Redesigning a nanobody against a RelE/ParE family toxin

The target was a toxin of the RelE/ParE family, part of a type II toxin-antitoxin system. The site lay mostly along a helix near its C-terminus, with a few residues from nearby loops and a strand.

Target sequence: MFTVMLHVDVASELASLPPTVRAKMIRLIDKLKINATALREPDSKPLGAGLFEIRTMGTEPGRGLYVYQKGKTIYLLRVFIKKTQKTPKQEMMLAFERLEEMLNEQEN

Starting nanobody sequence: QVQLVESGGGLVQAGGSLRLSCAASGFTVSSYDMAWFRRAPGKEREFVAAIIARGGSTFYTDSVKGRFTISRDHAKNTVSLQMNSLRPEDTAVYYCATYDSRNYEEYWGQGTRVTVSA

Residues are numbered sequentially along each chain, without an antibody numbering scheme. The target helix presented Lys89 and Gln90 at one end, a hydrophobic stretch including Met93 and Phe96 in the middle, and the acidic Glu97, Glu100 and Glu101 further along. The nanobody met it with its three binding loops, CDR1 to CDR3, and part of its framework.

All structures and outcomes here are predictions from a structural model, and none was verified by measurement. In each round, a script made one replacement in the parent sequence, meaning the best design up to that point.

Round 1 tried I52N in CDR2, which was predicted to weaken binding to the target greatly. The nanobody's Ile52 had rested against the target's Phe96, Glu97 and Glu100, and with asparagine there the model found no reliable binding arrangement. Asparagine is similar in size to isoleucine but polar, so it was probably a poor partner for the Phe96 ring. Isoleucine stayed.

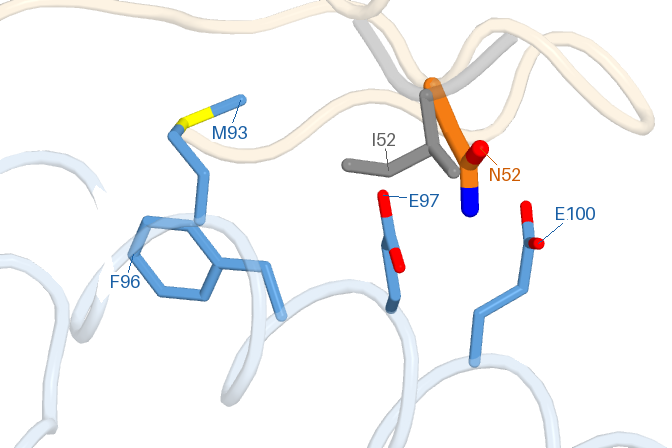
I52N laid onto the parent's pose, with the old side chain in gray, the new one in orange, and target residues Met93, Phe96, Glu97 and Glu100 in blue. The close-ups each come from a single predicted structure, whose polar contacts are dashed; a bond that most other predictions lack is treated as absent in the text.

In round 2, the model suggested that E106Y in CDR3 left affinity far lower than before. The nanobody's Glu106 had lain against the target's Gln90, whereas the tyrosine variant could not be placed with confidence. A rigid aromatic ring may have been too bulky for a spot that suited a flexible, polar side chain. The replacement was dropped.

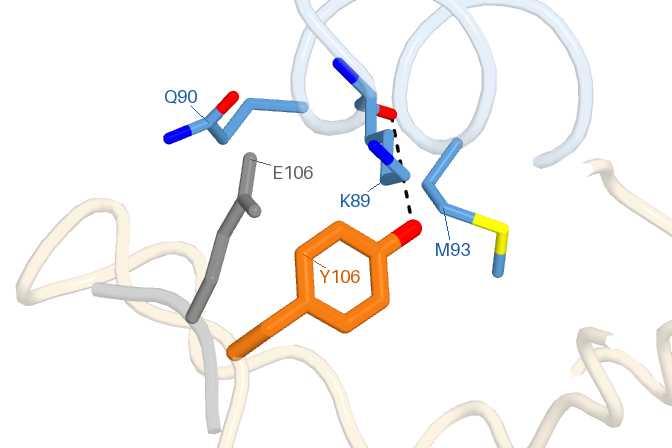
E106Y beside the target's Lys89, Gln90 and Met93.

In the Y99V variant of round 3, predicted recognition of the target was intact. Tyr99, in the nanobody's CDR3, had pressed against the target's Gln90 and Met93, and the much smaller valine reached the same residues. A modest hydrophobic side chain was apparently enough to do the job. With no clear gain, the parent sequence kept tyrosine.

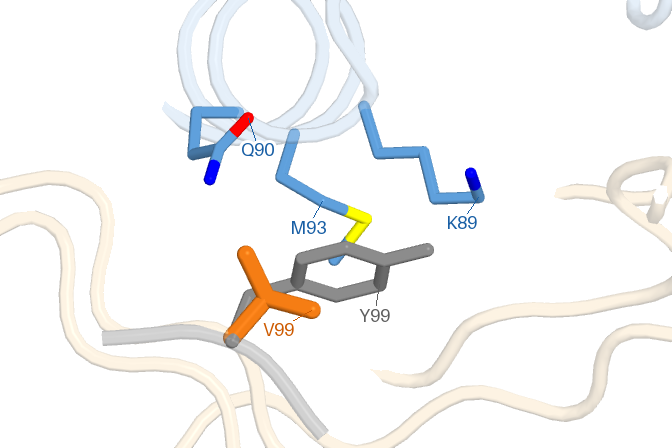
Y99V with the target's Lys89, Gln90 and Met93.

Round 4 brought S101D in CDR3, which sharply weakened computed binding. The nanobody's Ser101 had only grazed the target's Glu97, and the variant had no dependable pose. Aspartate would put a negative charge near that glutamate, so repulsion is a likely explanation. Even a light contact can limit what a position accepts. Serine was retained.

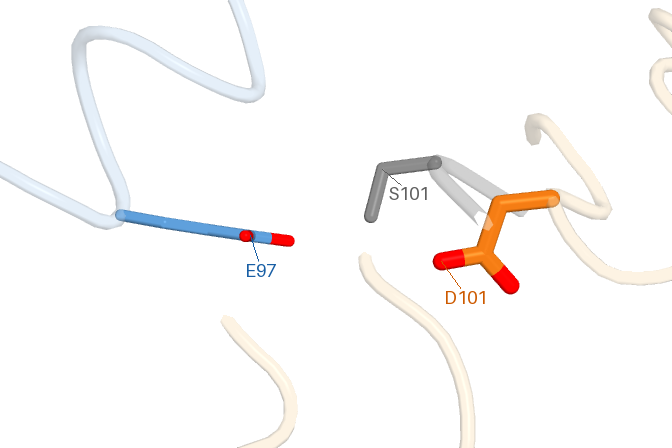
S101D laid onto the parent's pose, near the target's Glu97.

For round 5, the model indicated that F59M in CDR2 left affinity much lower. The nanobody's Phe59 had nestled against the target's Phe96 and Leu99, but with methionine the arrangement of the complex became uncertain. Both side chains are hydrophobic, which suggests that the flat, rigid shape of the ring mattered too. The parent sequence was unchanged.

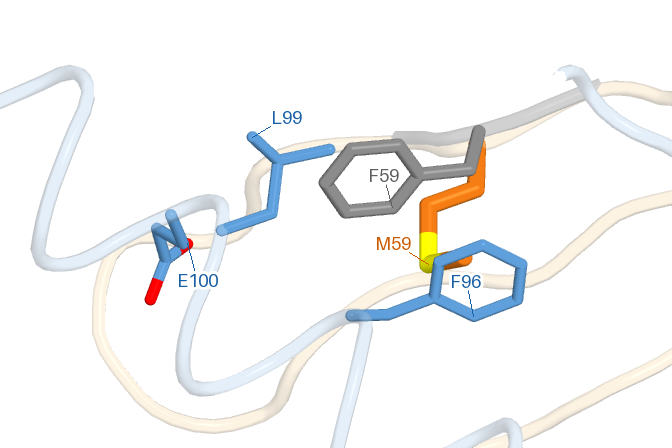
F59M overlaid on the parent's pose, with the target's Phe96, Leu99 and Glu100.

In round 6, modelled recognition by the A50M variant was far poorer. Ala50, in the nanobody's CDR2, had touched the target's Met93, and the variant yielded no trustworthy pose. Where a methyl group already reaches the target there is little spare room, and the longer methionine probably crowded the helix. Alanine remained.

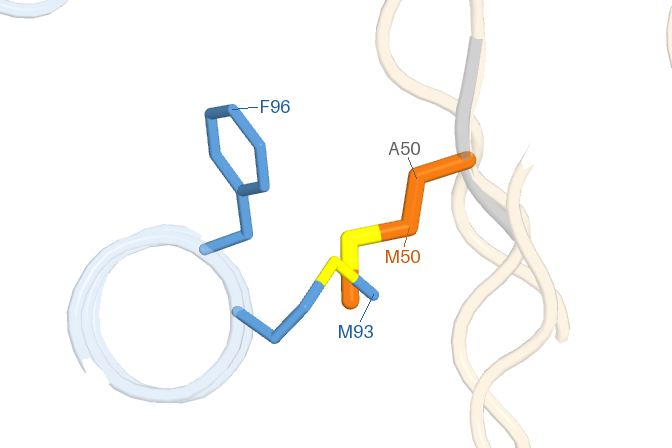
A50M overlaid on the parent's pose, with the target's Met93 and Phe96.

Round 7 tested Y104M in CDR3, which left predicted binding essentially unchanged. The nanobody's Tyr104 had made a backbone hydrogen bond with the target's Gln90, a kind of bond that can survive a change of side chain. Methionine preserved it and added contact with the target's Lys86, while the nanobody's Asp33 lost its packing against the target's Glu97. These small shifts may have offset each other, and the replacement was not kept.

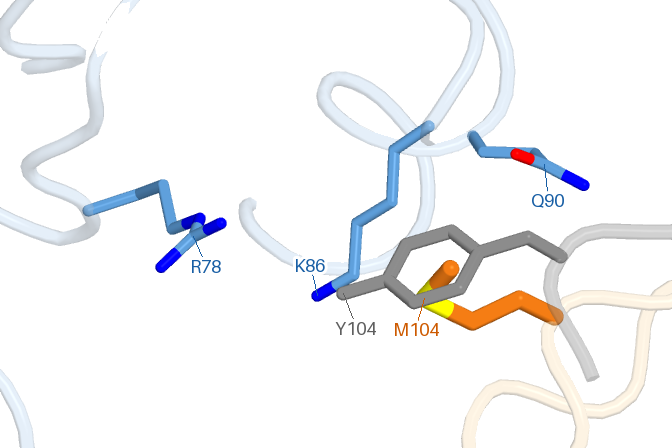
Y104M among the target's Arg78, Lys86 and Gln90.

In round 8, the model suggested that G56S in CDR2 left affinity lower than before. The nanobody's Gly56 had offered a backbone hydrogen bond to the target's Glu100, as had its neighbours Gly55 and Ser57. The serine variant could not be positioned reliably. Glycine permits backbone angles that other residues find costly, and this turn may have needed them. It stayed in place.

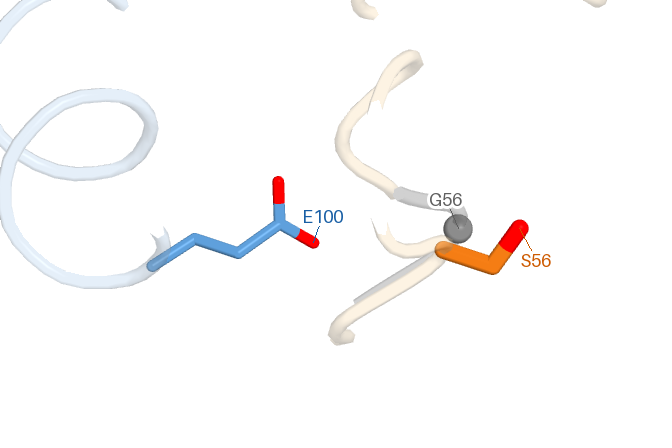
G56S next to the target's Glu100.

In the G56K variant of round 9, predicted recognition was poorer. Lysine might seem a natural partner for the target's Glu100, but it made only glancing contact where glycine had formed a hydrogen bond. The nanobody's Ile52 also lost its packing against the target's Glu97. Together with the serine result, this suggested that the shape of the turn counted for more than an added charge. Glycine was kept again.

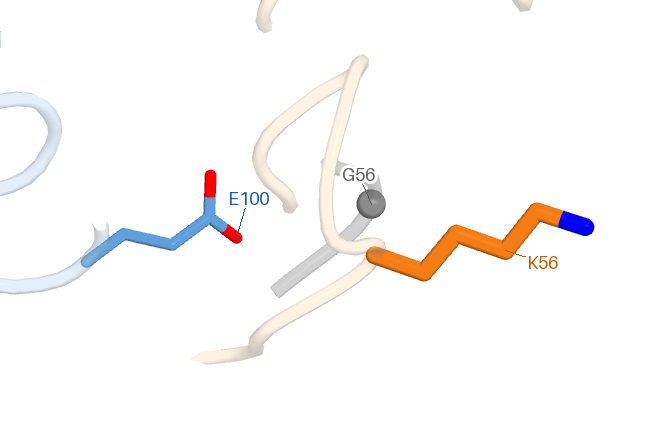
G56K next to the target's Glu100.

Round 10 introduced D33S in CDR1, which strengthened predicted binding. The nanobody's Asp33 had sat against the target's Met93 and Glu97, bringing its negative charge close to that of the glutamate. Serine formed a hydrogen bond with Glu97 instead. Trading a repulsion for a favorable polar contact plausibly explains the gain, and D33S entered the parent sequence.

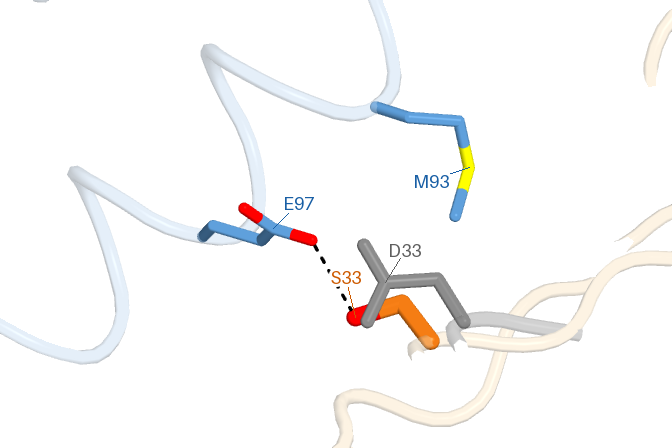
D33S with the target's Met93 and Glu97.

According to the model, round 11's R54S in CDR2 left affinity below that of the new parent sequence. The nanobody's Arg54 had formed a salt bridge with the target's Glu101 in the starting design, though by now it only brushed Glu100 and Glu101. Serine gained a hydrogen bond to Glu100 but gave up the positive charge, which may have been attracting this acidic patch from a distance. Arginine stayed.

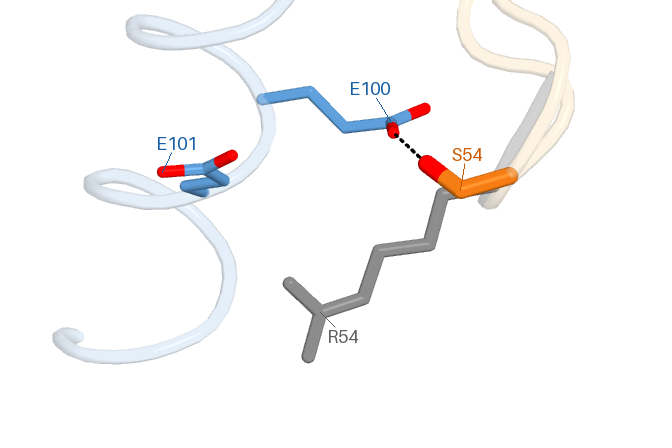
R54S near the target's Glu100 and Glu101.

In round 12, computed recognition by the A35I variant was much poorer. Ala35, in the nanobody's CDR1, had lain against the target's Met93, and with isoleucine no convincing complex emerged. The result echoed A50M: Met93 seemed to need the space left by small side chains, so extra hydrophobic bulk probably got in its way. The replacement was discarded.

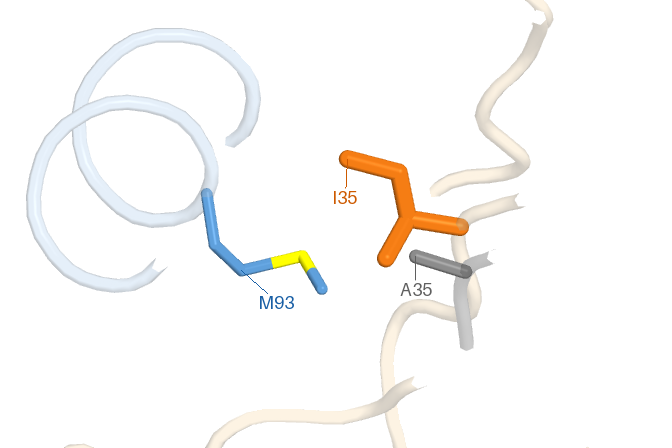
A35I beside the target's Met93.

Round 13 made S57D in CDR2, which was predicted to weaken binding severely. The nanobody's Ser57 had held the target's Glu100 through both backbone and side-chain hydrogen bonds. Aspartate stayed in contact and kept the backbone bond, but it lost the hydroxyl's bond and set a negative charge beside the glutamate. Both changes probably contributed, and serine was retained.

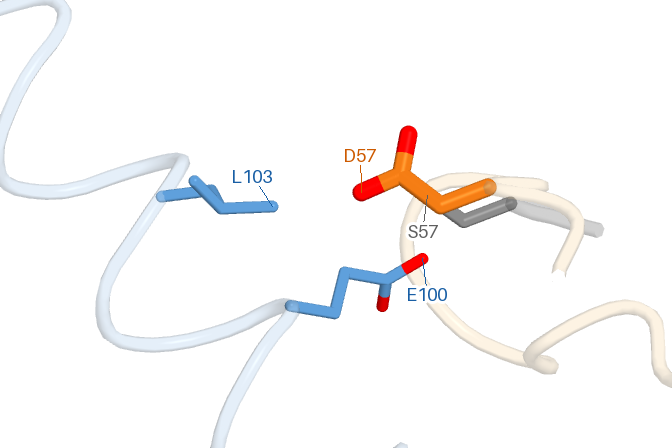
S57D with the target's Glu100 and Leu103.

In round 14, the model suggested that S33N in CDR1 left affinity higher than before. The nanobody's Ser33 had hydrogen-bonded to the target's Glu97, while asparagine only skimmed Met93 and Glu97, so the local contacts did not explain the gain. Elsewhere, the nanobody's Glu105 acquired a backbone hydrogen bond with the target's Gln90, perhaps reflecting a small shift in how the loops sat. S33N was carried forward.

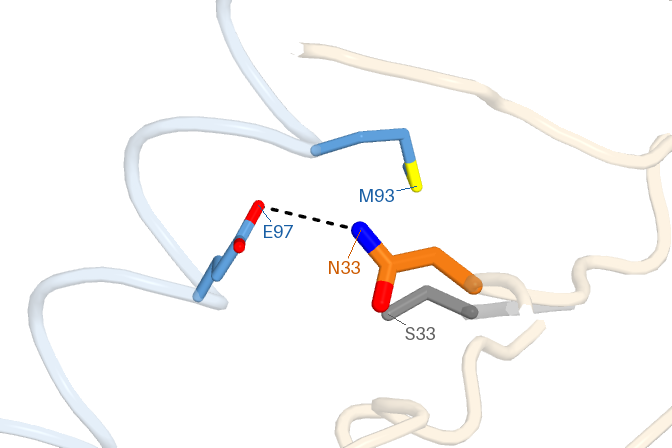
S33N with the target's Met93 and Glu97.

In the E105K variant of round 15, predicted recognition was far poorer. Glu105, in the nanobody's CDR3, had made that backbone bond with the target's Gln90, whereas lysine had no lasting contact with the target. The nanobody's Tyr104 also lost a hydrogen bond to the target's Glu91. Reversing the charge may have rearranged the loop, since even a backbone bond depends on the side chains that position it. Glutamate stayed.

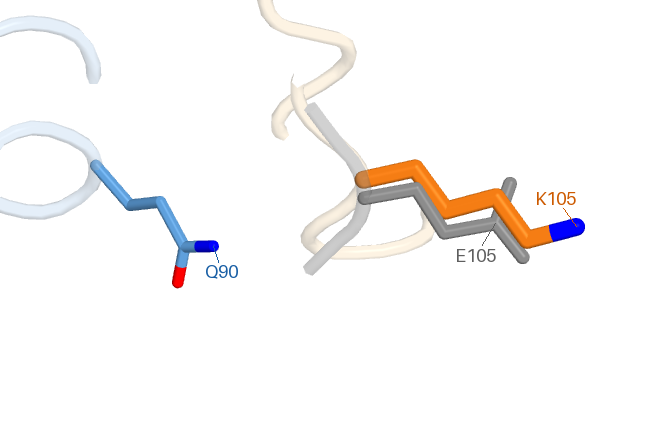
E105K near the target's Gln90.

Round 16 tried Y99F in CDR3, which strengthened modelled binding. The nanobody's Tyr99 by then lay against the target's Lys89, Gln90 and Met93, and phenylalanine touched the same residues, so the contacts alone gave no explanation. The hydroxyl may have been unwelcome in a largely nonpolar spot. Valine's earlier tie, in a different parent sequence, would fit if removing the hydroxyl had helped about as much as losing the ring had hurt. Y99F joined the parent sequence.

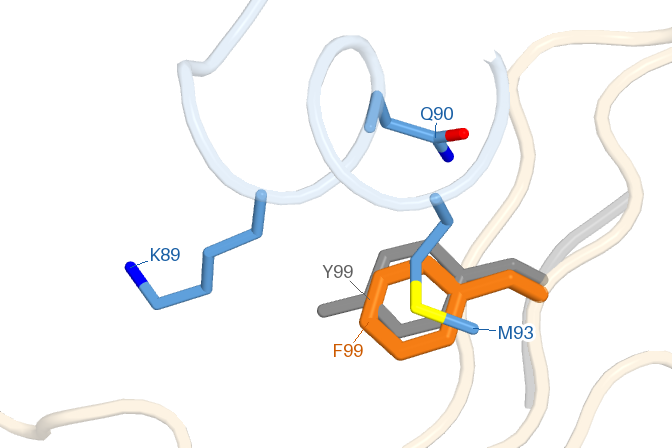
Y99F with the target's Lys89, Gln90 and Met93.

For round 17, the model indicated that N103P in CDR3 left affinity much lower. Neither the nanobody's Asn103 nor the proline made consistent contact with the target. However, the nanobody's Asn33, which in the current parent sequence hydrogen-bonded to the target's Glu97, lost that bond. Proline restricts the backbone and removes its amide hydrogen, so it may have reshaped CDR3 and disturbed the neighbouring loop. It was not adopted.

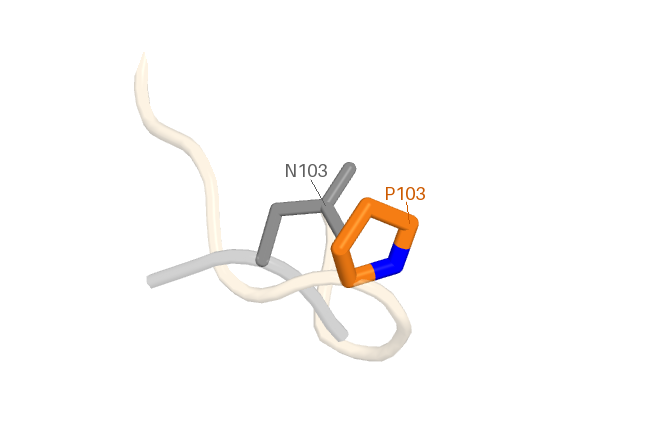
N103P, with no target residue close enough to be drawn.

In round 18, predicted recognition by the N33R variant was far poorer. Arginine exchanged this CDR1 position's hydrogen bond to the target's Glu97 for a salt bridge and leaned on the target's Met93, but the nanobody's Ser101 lost its own hydrogen bond to Glu97. The long side chain probably disrupted a close polar arrangement that the smaller serine and asparagine could fit. Asparagine remained.

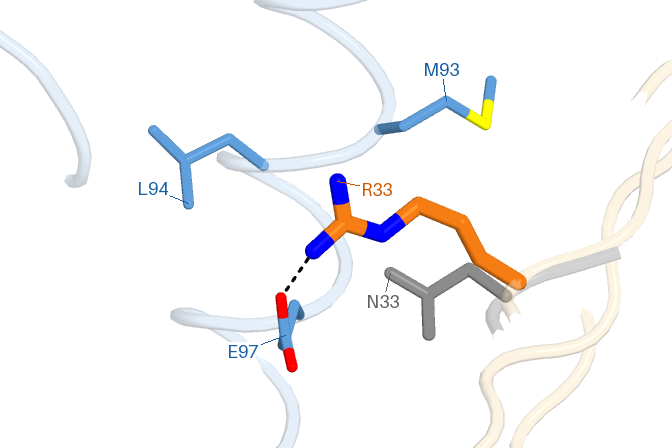
N33R among the target's Met93, Leu94 and Glu97.

Round 19 tested M34T in CDR1, which left computed binding about where it was. The nanobody's Met34 had only marginal contact with the target's Met93, and the same held for threonine. This position usually points into a nanobody's core, which may be why the interface was indifferent. The parent sequence kept methionine.

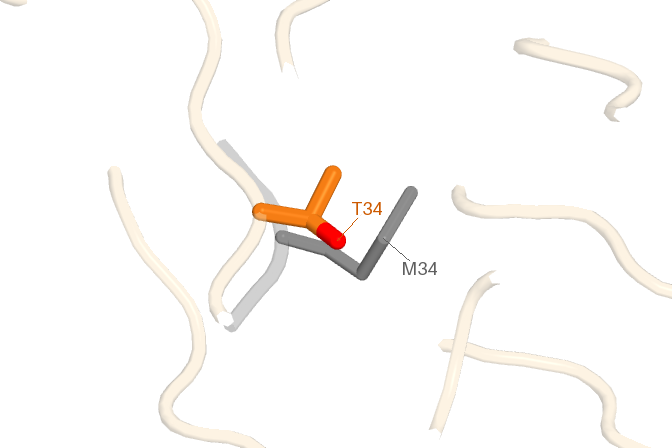
M34T, with no target residue near enough to be shown.

The best design was the one from round 16. It carried D33N, reached by way of serine, together with Y99F. It was predicted to bind far better than the starting nanobody, and its interface was modelled with confidence.

Final nanobody sequence: QVQLVESGGGLVQAGGSLRLSCAASGFTVSSYNMAWFRRAPGKEREFVAAIIARGGSTFYTDSVKGRFTISRDHAKNTVSLQMNSLRPEDTAVYYCATFDSRNYEEYWGQGTRVTVSA

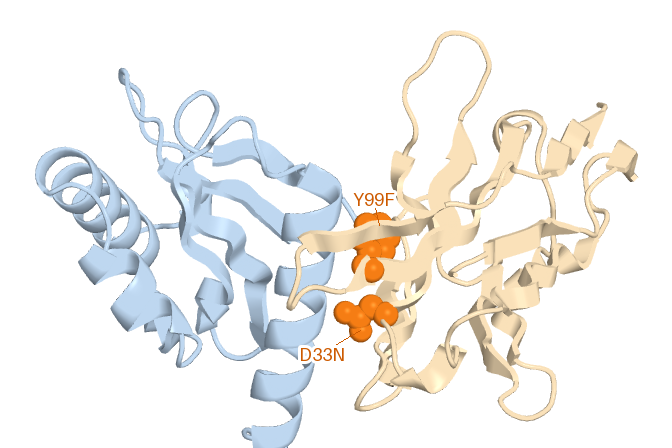
The whole final complex, with the target in pale blue, the nanobody in pale orange, and the side chains changed by D33N and Y99F as orange spheres.

The predictions favored a binder that fitted closely around the hydrophobic middle of the target helix. The target's Met93 was best met by small side chains at nanobody positions 35 and 50, with phenylalanine at 99. The target's Phe96 was covered by the nanobody's Phe47, Ile52 and Phe59, where a nonpolar residue at 52 and a ring at 59 were preferred. The framework's Phe37 and Trp108 lay against the target's Lys89, although they, like Phe47, were never varied.

Around that core, the predictions favored compact, neutral hydrogen-bonding groups facing the target's acids: the nanobody's Asn33 and Ser101 for Glu97, and its Gly55, Gly56 and Ser57 turn for Glu100, with Arg54 kept nearby. At the other end, the nanobody's Tyr104, Glu105 and Glu106 held the target's Gln90, with methionine tolerated at 104 and both glutamates best retained. The changes to avoid were negative charge beside the target's Glu97 or Glu100, extra bulk around its Met93, and replacements likely to reshape the nanobody's loops, such as proline at 103. Positive charge was no shortcut against this acidic site, since adding it at nanobody position 33, 56 or 105 lowered predicted affinity each time.